Editing a minibinder against a beta-ketoacyl synthase domain protein

The target is a beta-ketoacyl synthase N-terminal domain-containing protein from Bacteroidota, possibly just one domain of it. Its binding site combines an exposed strand with neighbouring helices and loops.

Target sequence: MTTLLKKHSIQISAAGVVRDGQHLYDFSALPAAEIPAQLYRNLGLSYPKFFKMDRISKLGFIATELLMQVVGEPVNKNKVALLLTTADGCREIDEKFEASMKDIPSPALFVYTLPNIVAGEICIRNGFKGEQMVWVAEAQDEKMTEAYLHSLFAKGNTEACITGFVNAYQEDIRAELSWVEAGT

Starting 90-residue minibinder: GRVRLVVDPGLDPDDDLLEVIRRALQAVARAARLLGVDPIVFLDPDELSIDVEDVDGVKGLYVVVSEDFVSASLQLKDGRILSSSYANRR

Co-folded model of the target and the binder:
């Protein structure tokens, strides 16, 4: 079986940012909703689409920006995959949709697409062309994650995967992402 | 379980689009098998149809094909969703 190498990690919460065990920012005095935009400014990014993203996508996007600063080069973007878990995925959107669903939109369209939005925004920004997987579940399942990563790397068309948990609901935000490679 | 395929009006599938659909379905099926749920998924390239054997634990399979993306979402009876998507590379 392939050894999994967690080479880098990023954690964003209402308290701040920790990357590879090092505190980068303290946001304890900042409302949680403002943290992604503040990070965008701190990083000096020029990507206006960021401001049109939903909350979970903003958080996943910015966590990935911070993670990629330490991953370095070279990276074969065609072989970078994503495996993300979110608990409250598009809950705010789903709640509005269900409340307004008296005149038949296709309800399944939201179920079909909403969990993937964060993965899509990350992959578009970074040019990642690998497999994209998003799980909607209460927490990241560590054993299933390891099994999925072993299966993914065994196929031979993936060199790295960004995996973890991304969630933003009301004042509770959390991103915990790792850069994982197959070892020898 | 229930299968639903939603395709934007006016899209005619070609080999590249069919391959993107297949990749999404395969990714979801692979994830489901790790949970002991084996949705046998068959894509008919001549008819653009999807057939899924009814399997314990699966509530439904939903595939969206649009101008911009393809997504496949497997809804489990325990409330979890396994979803994969790709940009449409026409």
């Amino acid at each position: 079986m392939t050894t999994l190498l967690k080479k880098h990690s990023i954690q964003i919460s209402a308290a701040g940012v920790v990357r590879d065990g090092q505190h980068l920012y303290d946001f304890s005095a900042l409302p949680a909703a403002e943290i992604p935009a503040q990070l965008y400014r701190n990083l000096g990014l020029s990507y206006p689409k960021f401001f049109k993203m939903d909350r979970i996508s903003k958080l996943g996007f910015i966590a990935t920006e911070l993670l990629m600063q330490v991953v370095g080069e070279p990276v074969n973007k065609n072989k970078v995959a994503l495996l993300l878990t979110t608990a409250d995925g598009c809950r705010e959107i789903d709640e509005k949709f269900e409340a307004s669903m008296k005149d038949i939109p296709s309800p399944a369209l939201f179920v079909y697409t909403l969990p993937n939005i964060v993965a899509g925004e990350i992959c578009i920004r970074n040019g990642f062309k690998g497999e994209q997987m998003v799980w909607v579940a209460e927490a990241q399942d560590e054993k299933m994650t390891e099994a999925y990563l072993h299966s993914l790397f065994a196929k031979g068309n993936t060199e790295a995967c960004i995996t973890g948990f991304v969630n933003a609901y009301q004042e509770d935000i959390r991103a915990e992402l790792s850069w994982v490679e197959a070892g020898t | 379980g229930r299968v639903r395929l939603v395709v934007d009006p006016g899209l005619d599938p070609d080999d590249d689009l069919l391959e993107v659909i297949r990749r999404a379905l395969q990714a979801v099926a692979r994830a489901a098998r790790l949970l002991g749920v084996d949705p046998i998924v068959f894509l008919d390239p001549d008819e653009l149809s999807i057939d899924v054997e009814d399997v314990d634990g699966v509530k439904g399979l939903y595939v969206v094909v649009s101008e911009d993306f393809v997504s496949a979402s497997l809804q489990l009876k325990d409330g979890r969703i396994l979803s994969s998507s790709y940009a449409n590379r026409r």

All structures and binding outcomes here come from computation, not experiment.

Initially, the binder's sixth strand pairs with the target's backbone at Val134 and Val136, while its first helix lies against target Glu131, Met133, Met144 and Tyr148. Each step edits the template, meaning the best design so far, and edits carry forward only when they improve on it.

Q: Does glutamine 75 to arginine compromise predicted binding relative to the template?

A: No, it roughly matches it. In the binder's fifth strand, glutamine has no steady partner, whereas arginine forms a salt bridge with target Asp94 and rests against Phe97. The binder shifts and loses contacts with target Tyr112 and Thr113, perhaps cancelling the gain.

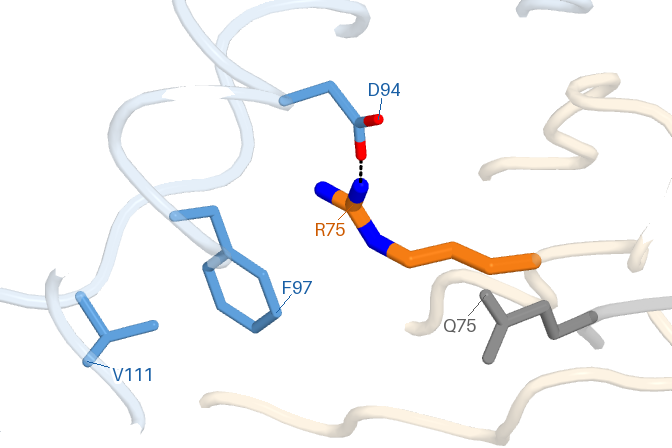
Glutamine 75 to arginine, with the old side chain gray, the new one orange, and target Asp94, Phe97 and Val111 blue. In every panel, a dashed line is a polar contact in that particular model; the discussion ignores those that don't recur across predictions.

Q: True or false: with leucine 25 to alanine and leucine 82 to valine, predicted binding about equals the template's?

A: False; it is far worse. Helix position 25 has no steady target contact either way. In the sixth strand, Val82 keeps leucine's contact with target Trp135 and adds Met133, but binder Arg80 leaves target Ala137. Either shortened side chain could be responsible.

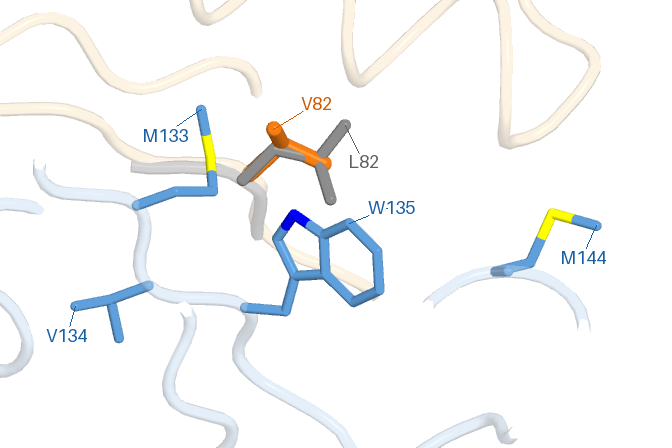
Leucine 82 to valine, beside target Met133 and Trp135.

Q: How does leucine 34 to phenylalanine, with serine 85 to threonine, affect this binder?

A: It is predicted to underperform the template. On the helix, Phe34 keeps leucine's contacts with target Ala147 and Tyr148 and adds Met144. Strand residue 85, previously resting against target Asn116, now hydrogen bonds to it and to Gln132. The binder shifts, however, and lost packing against target Tyr112 and Thr113 may outweigh these additions.

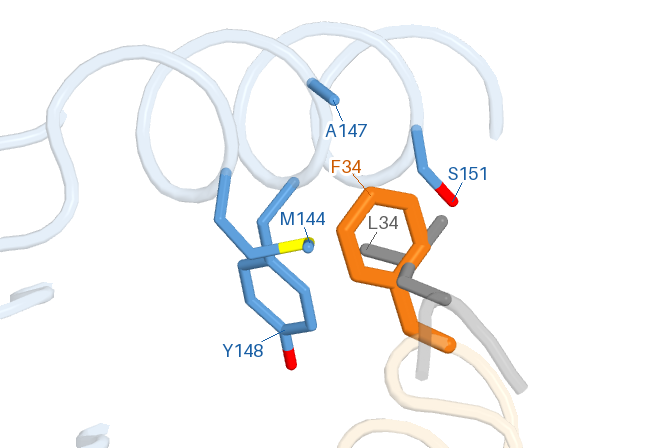
Leucine 34 to phenylalanine, near target Met144, Ala147 and Tyr148.

Q: Would serine 71 to glutamate plus tyrosine 86 to leucine be a step backward?

A: Yes, modelled binding worsens. In the fifth strand, Glu71 reaches target Leu114 and hydrogen bonds to Asn116, where serine only grazes the surface. In the sixth, Leu86 gives up tyrosine's contact with target Glu131. Contacts with target Tyr112 and Thr113 also go, and neither edit can be singled out.

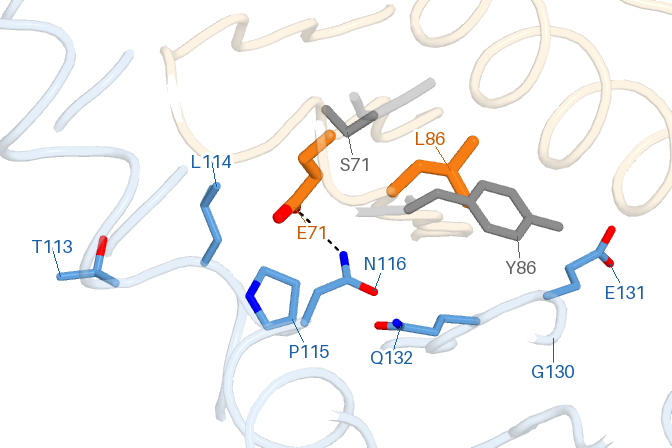
Serine 71 to glutamate and tyrosine 86 to leucine, with target Leu114, Asn116 and Glu131.

Q: Does alanine 31 to glutamate compromise predicted binding?

A: Yes, severely. This helix position still lies against target Met133 and Tyr148, but now brings a negative charge close to target Glu131. Repulsion and the cost of burying a carboxylate probably explain why binder Ala27, Arg30 and Leu34 lose contacts.

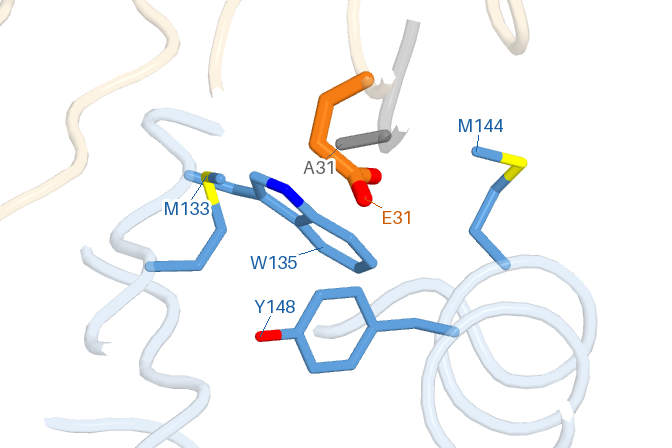
Alanine 31 to glutamate, beside target Met133, Trp135 and Tyr148.

Q: True or false: leucine 34 to tyrosine with serine 73 to arginine leaves predicted binding about the same?

A: False; it is far worse, and the binder cannot be placed reliably. In the template, helix residue Leu34 touches target Ala147 and Tyr148, and strand residue Ser73 hydrogen bonds to the backbone of target Tyr112. Either larger replacement might crowd the interface.

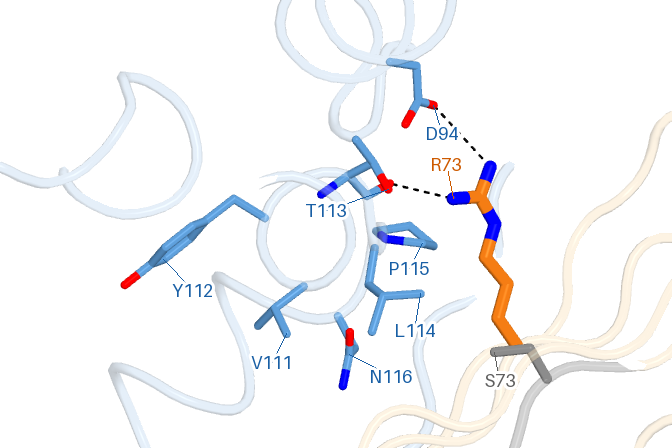
Serine 73 to arginine, near target Asp94, Tyr112 and Asn116.

Q: How does arginine 4 to leucine, with serine 85 to tyrosine, compare with the template?

A: It is expected to bind about as well. In the first strand, Arg4 only brushes target Tyr112, while leucine meets Val111. Tyr85 keeps the contact with target Asn116, reaches Gly120 and pairs with the Gln132 backbone. The binder shifts and sheds other packing, which may offset these gains.

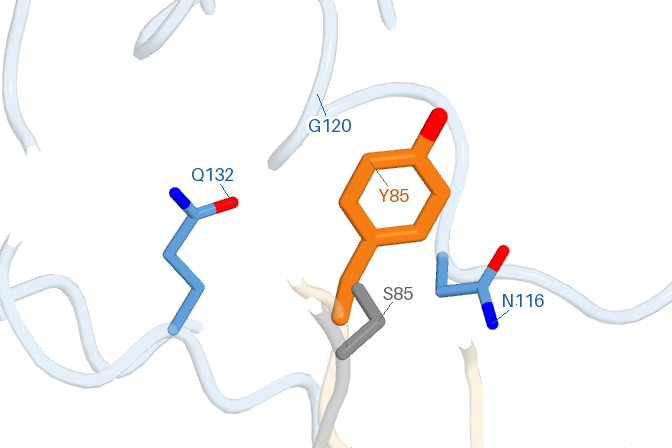
Serine 85 to tyrosine, with target Asn116, Gly120 and Gln132.

Q: Would isoleucine 81 to serine be a step backward?

A: No, the prediction is more like standing still. This sixth-strand residue loses its packing against target Val136 but keeps the backbone hydrogen bond to it. Strand pairing seems to matter more here than the side chain.

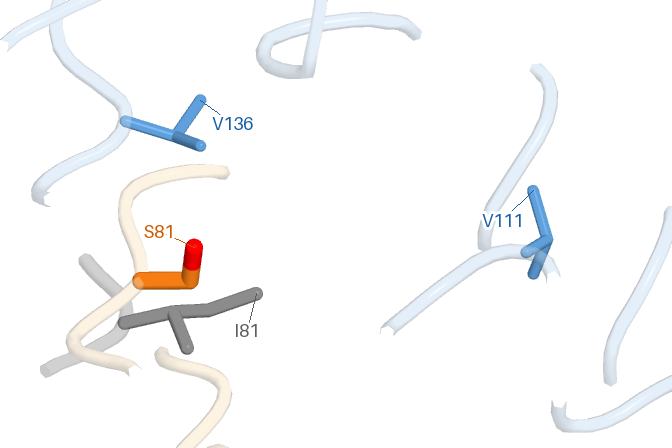
Isoleucine 81 to serine, beside target Val111 and Val136.

Q: Does alanine 27 to serine compromise predicted binding?

A: No, it improves it, and this variant becomes the template. Alanine merely rests against target Glu131, while serine hydrogen bonds to it from the helix. A small hydroxyl plausibly suits that carboxylate without crowding it. Binder Ser84 also gains contact with target Met133, and binder Ser85 pairs with the backbone of target Gln132.

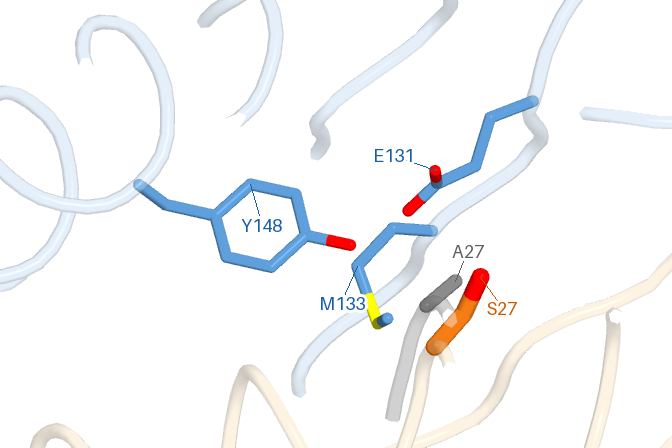
Alanine 27 to serine, with target Glu131, Met133 and Tyr148.

Q: True or false: with serine 66 to isoleucine and serine 84 to valine, predicted binding about equals the template's?

A: False; it is better, and both edits join Ser27 in the template. Fourth-strand position 66 goes from no steady contact to grazing target Ala108 and Val111. Val84 loses serine's hydrogen bond to target Gln132 but lies against Glu131 as well as Met133. The binder shifts, bringing its Arg4 to target Phe97 and Glu98, and its Val6 to Phe97. Both new side chains are beta-branched and favor strands, so either may contribute.

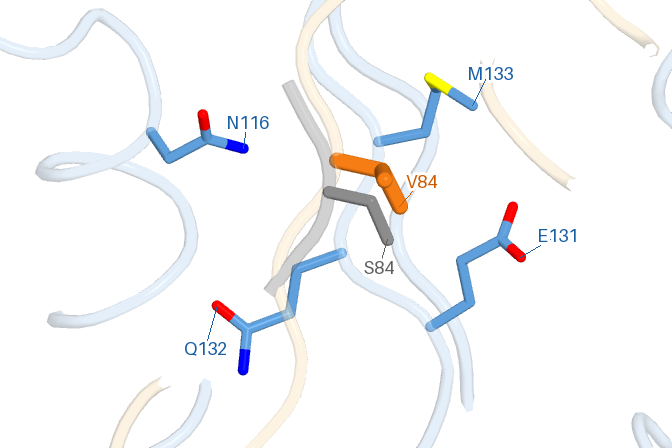
Serine 84 to valine, beside target Glu131, Gln132 and Met133.

Q: How does lysine 59 to arginine affect this binder?

A: It is predicted to match the template, which stays unchanged. In the fourth strand, arginine forms a salt bridge with target Asp94 where lysine has no steady partner. Binder Gln75 loses its packing against target Ile93, possibly evening things out.

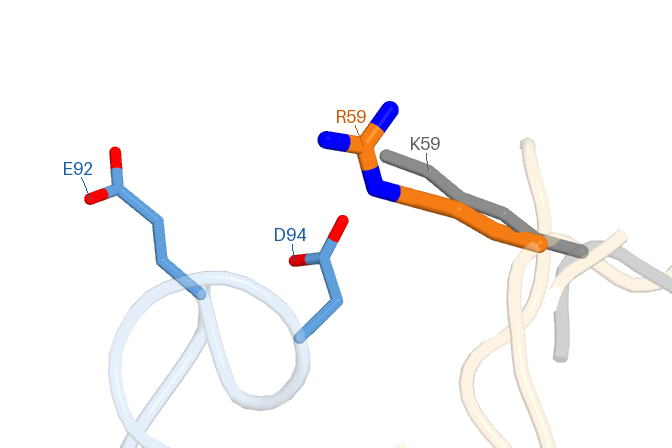
Lysine 59 to arginine, near target Glu92 and Asp94.

Q: Would valine 6 to leucine plus tyrosine 62 to leucine set the binder back?

A: No, computed binding holds about level. First-strand residue 6 keeps target Pro107 and trades Phe97 for Phe110. Fourth-strand residue 62 leaves target Ile93 and Asp94, giving up a hydrogen bond, and meets Phe97 and Phe110. The leucines appear to offer another way of covering this aromatic patch.

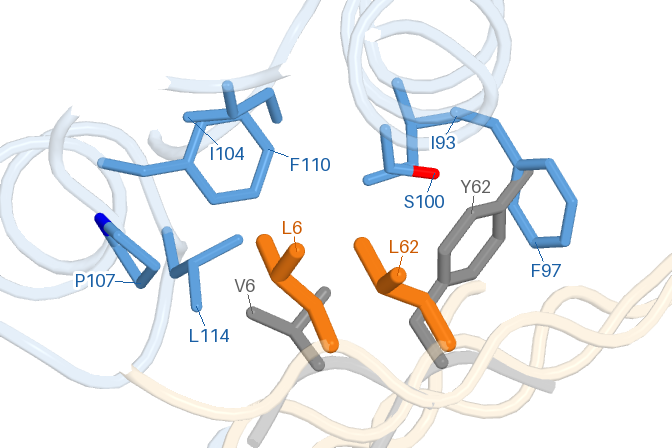
Valine 6 to leucine and tyrosine 62 to leucine, with target Phe97, Pro107 and Phe110.

Q: Does leucine 82 to histidine compromise predicted binding?

A: Yes, greatly, and no dependable bound arrangement emerges. Leucine sits against target Trp135, in the middle of the paired strand. A more polar, rigid ring may fit poorly there, though there are no trustworthy new contacts to confirm it.

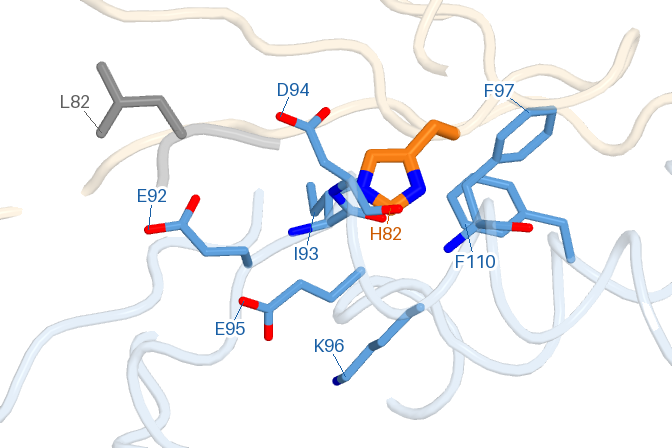
Leucine 82 to histidine, overlaid on the template's pose, with target Ile93, Asp94 and Phe97.

Q: True or false: the tyrosine 62 to arginine variant and the template are expected to bind about equally?

A: True. Arginine exchanges tyrosine's contacts with target Ile93 and Asp94 for packing against Phe97 and Phe110 and hydrogen bonds to Ser100 and Thr113. Binder Arg4 and Val6 lose hold of target Phe97, so the edit seems mainly to redistribute contacts.

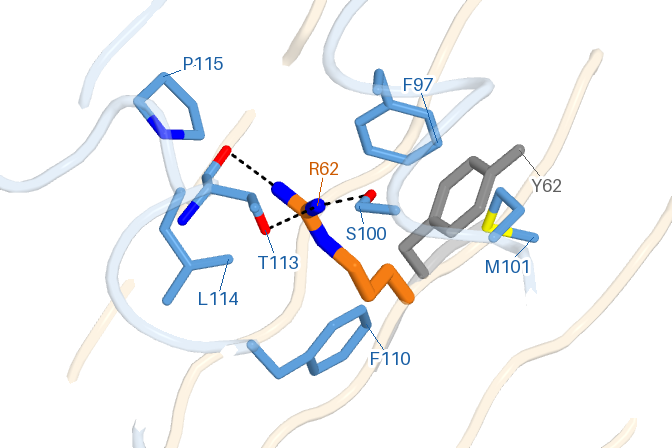
Tyrosine 62 to arginine, among target Phe97, Ser100, Phe110 and Thr113.

Q: How does leucine 35 to tyrosine, with leucine 82 to serine, compare with the template?

A: Its predicted binding falls far short, with no reliable placement. In the template, helix residue Leu35 touches target Met144, and Leu82 touches target Trp135. Serine probably offers too little nonpolar surface and tyrosine may be too bulky, but their effects cannot be separated.

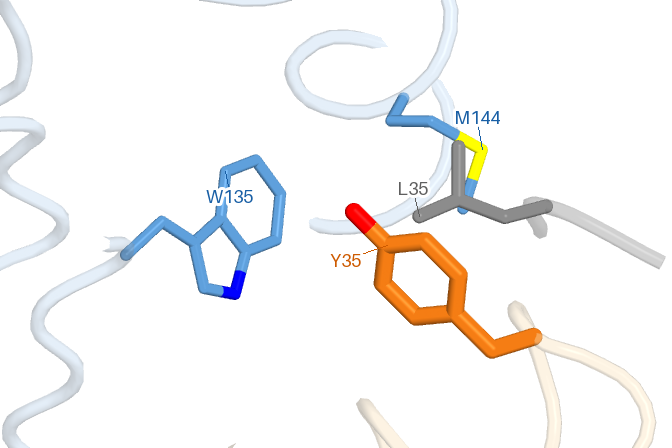
Leucine 35 to tyrosine, near target Trp135 and Met144.

Q: Would leucine 82 to tyrosine be a step backward?

A: Yes, modelled binding worsens sharply. Tyrosine keeps the contact with target Trp135 and adds Met144, yet binder Ser83 loses its hydrogen bonds to target Asn116, and binder Ser85 its packing there. The large ring may disturb how the strand sits.

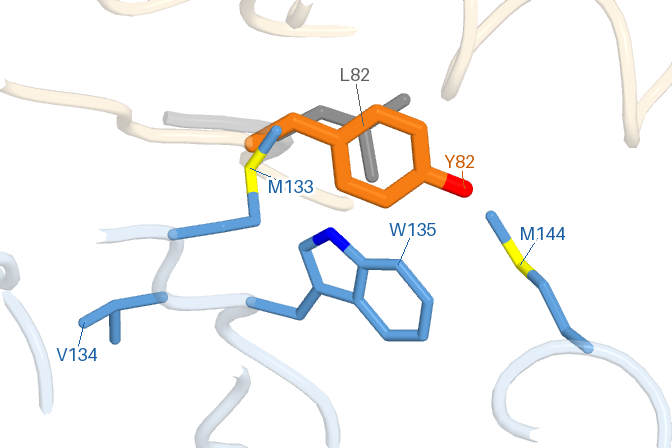
Leucine 82 to tyrosine, beside target Met133, Trp135 and Met144.

Q: Does alanine 31 to serine with leucine 35 to phenylalanine compromise predicted binding?

A: Yes, heavily, leaving the binder's position uncertain. The template's Ala31 nestles against target Trp135 and Tyr148, and its Leu35 against Met144. Added polarity, added bulk or both may spoil this nonpolar helix face.

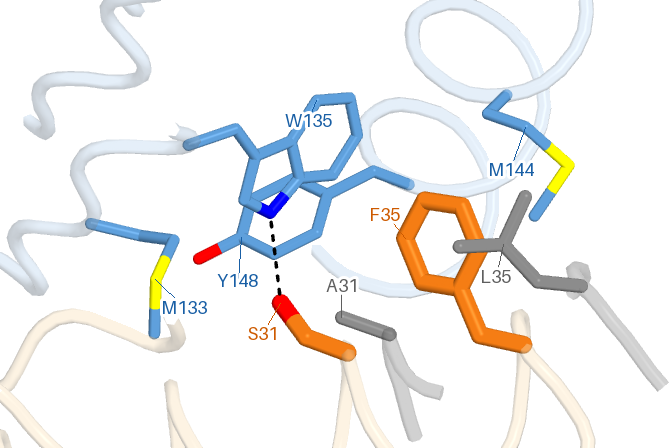
Alanine 31 to serine and leucine 35 to phenylalanine, with target Trp135, Met144 and Tyr148.

Q: True or false: valine 6 to methionine with lysine 59 to arginine leaves predicted binding about the same?

A: False; it is far worse, with no convincing complex. In the template, Val6 touches target Phe97 and Pro107, while Lys59 has no steady partner. Arg59 alone is neutral, so suspicion falls on methionine or the combination. Leucine is tolerated at position 6 alongside Leu62, which suggests a problem with methionine's length or flexibility.

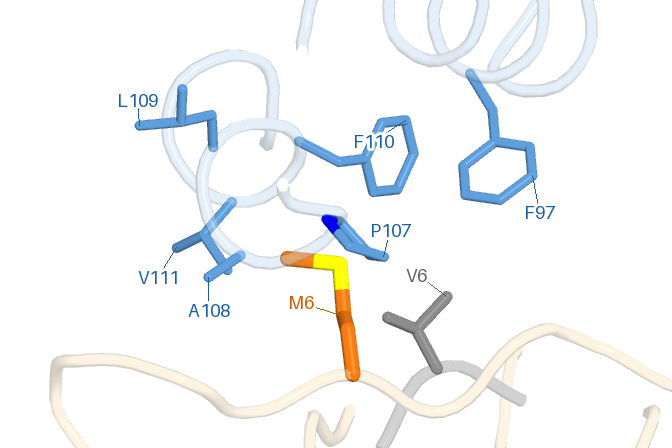
Valine 6 to methionine, overlaid on the template's pose, with target Phe97, Pro107 and Phe110.

The best design carries alanine 27 to serine, serine 66 to isoleucine and serine 84 to valine. It is predicted to bind better than the start, with a confidently modelled interface.

Final sequence: GRVRLVVDPGLDPDDDLLEVIRRALQSVARAARLLGVDPIVFLDPDELSIDVEDVDGVKGLYVVVIEDFVSASLQLKDGRILSVSYANRR

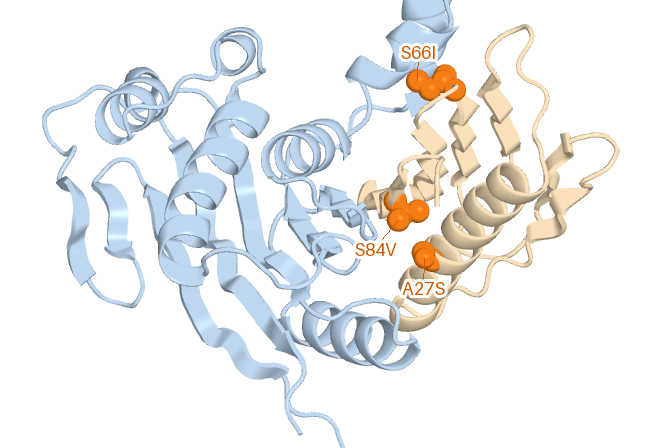
The whole final complex, with the target pale blue, the binder pale orange and side chains that differ from the start as orange spheres.

The predictions favor a binder strand whose backbone at positions 81, 83 and 85 pairs with target Val136, Val134 and Gln132, with binder Ser83 also hydrogen bonding to target Asn116. They prefer leucine at 82 against target Trp135, and valine at 84 against Met133, although valine's benefit is seen only together with binder Ile66. On the helix, they favor serine at 27 for target Glu131, a small nonpolar alanine at 31, and leucines at 34 and 35 for the patch around target Met144 and Tyr148.

Binder Arg4, Val6 and Tyr62 cover the surface around target Asp94, Phe97 and Glu98. Position 62 accepts varied side chains, and extra salt bridges to target Asp94 bring no predicted gain. The clearest things to avoid are a negative charge at binder position 31 and histidine or tyrosine at 82. Smaller residues at 82, aromatic rings at 34 or 35 and methionine at 6 also look unfavorable, though that evidence comes only from paired edits.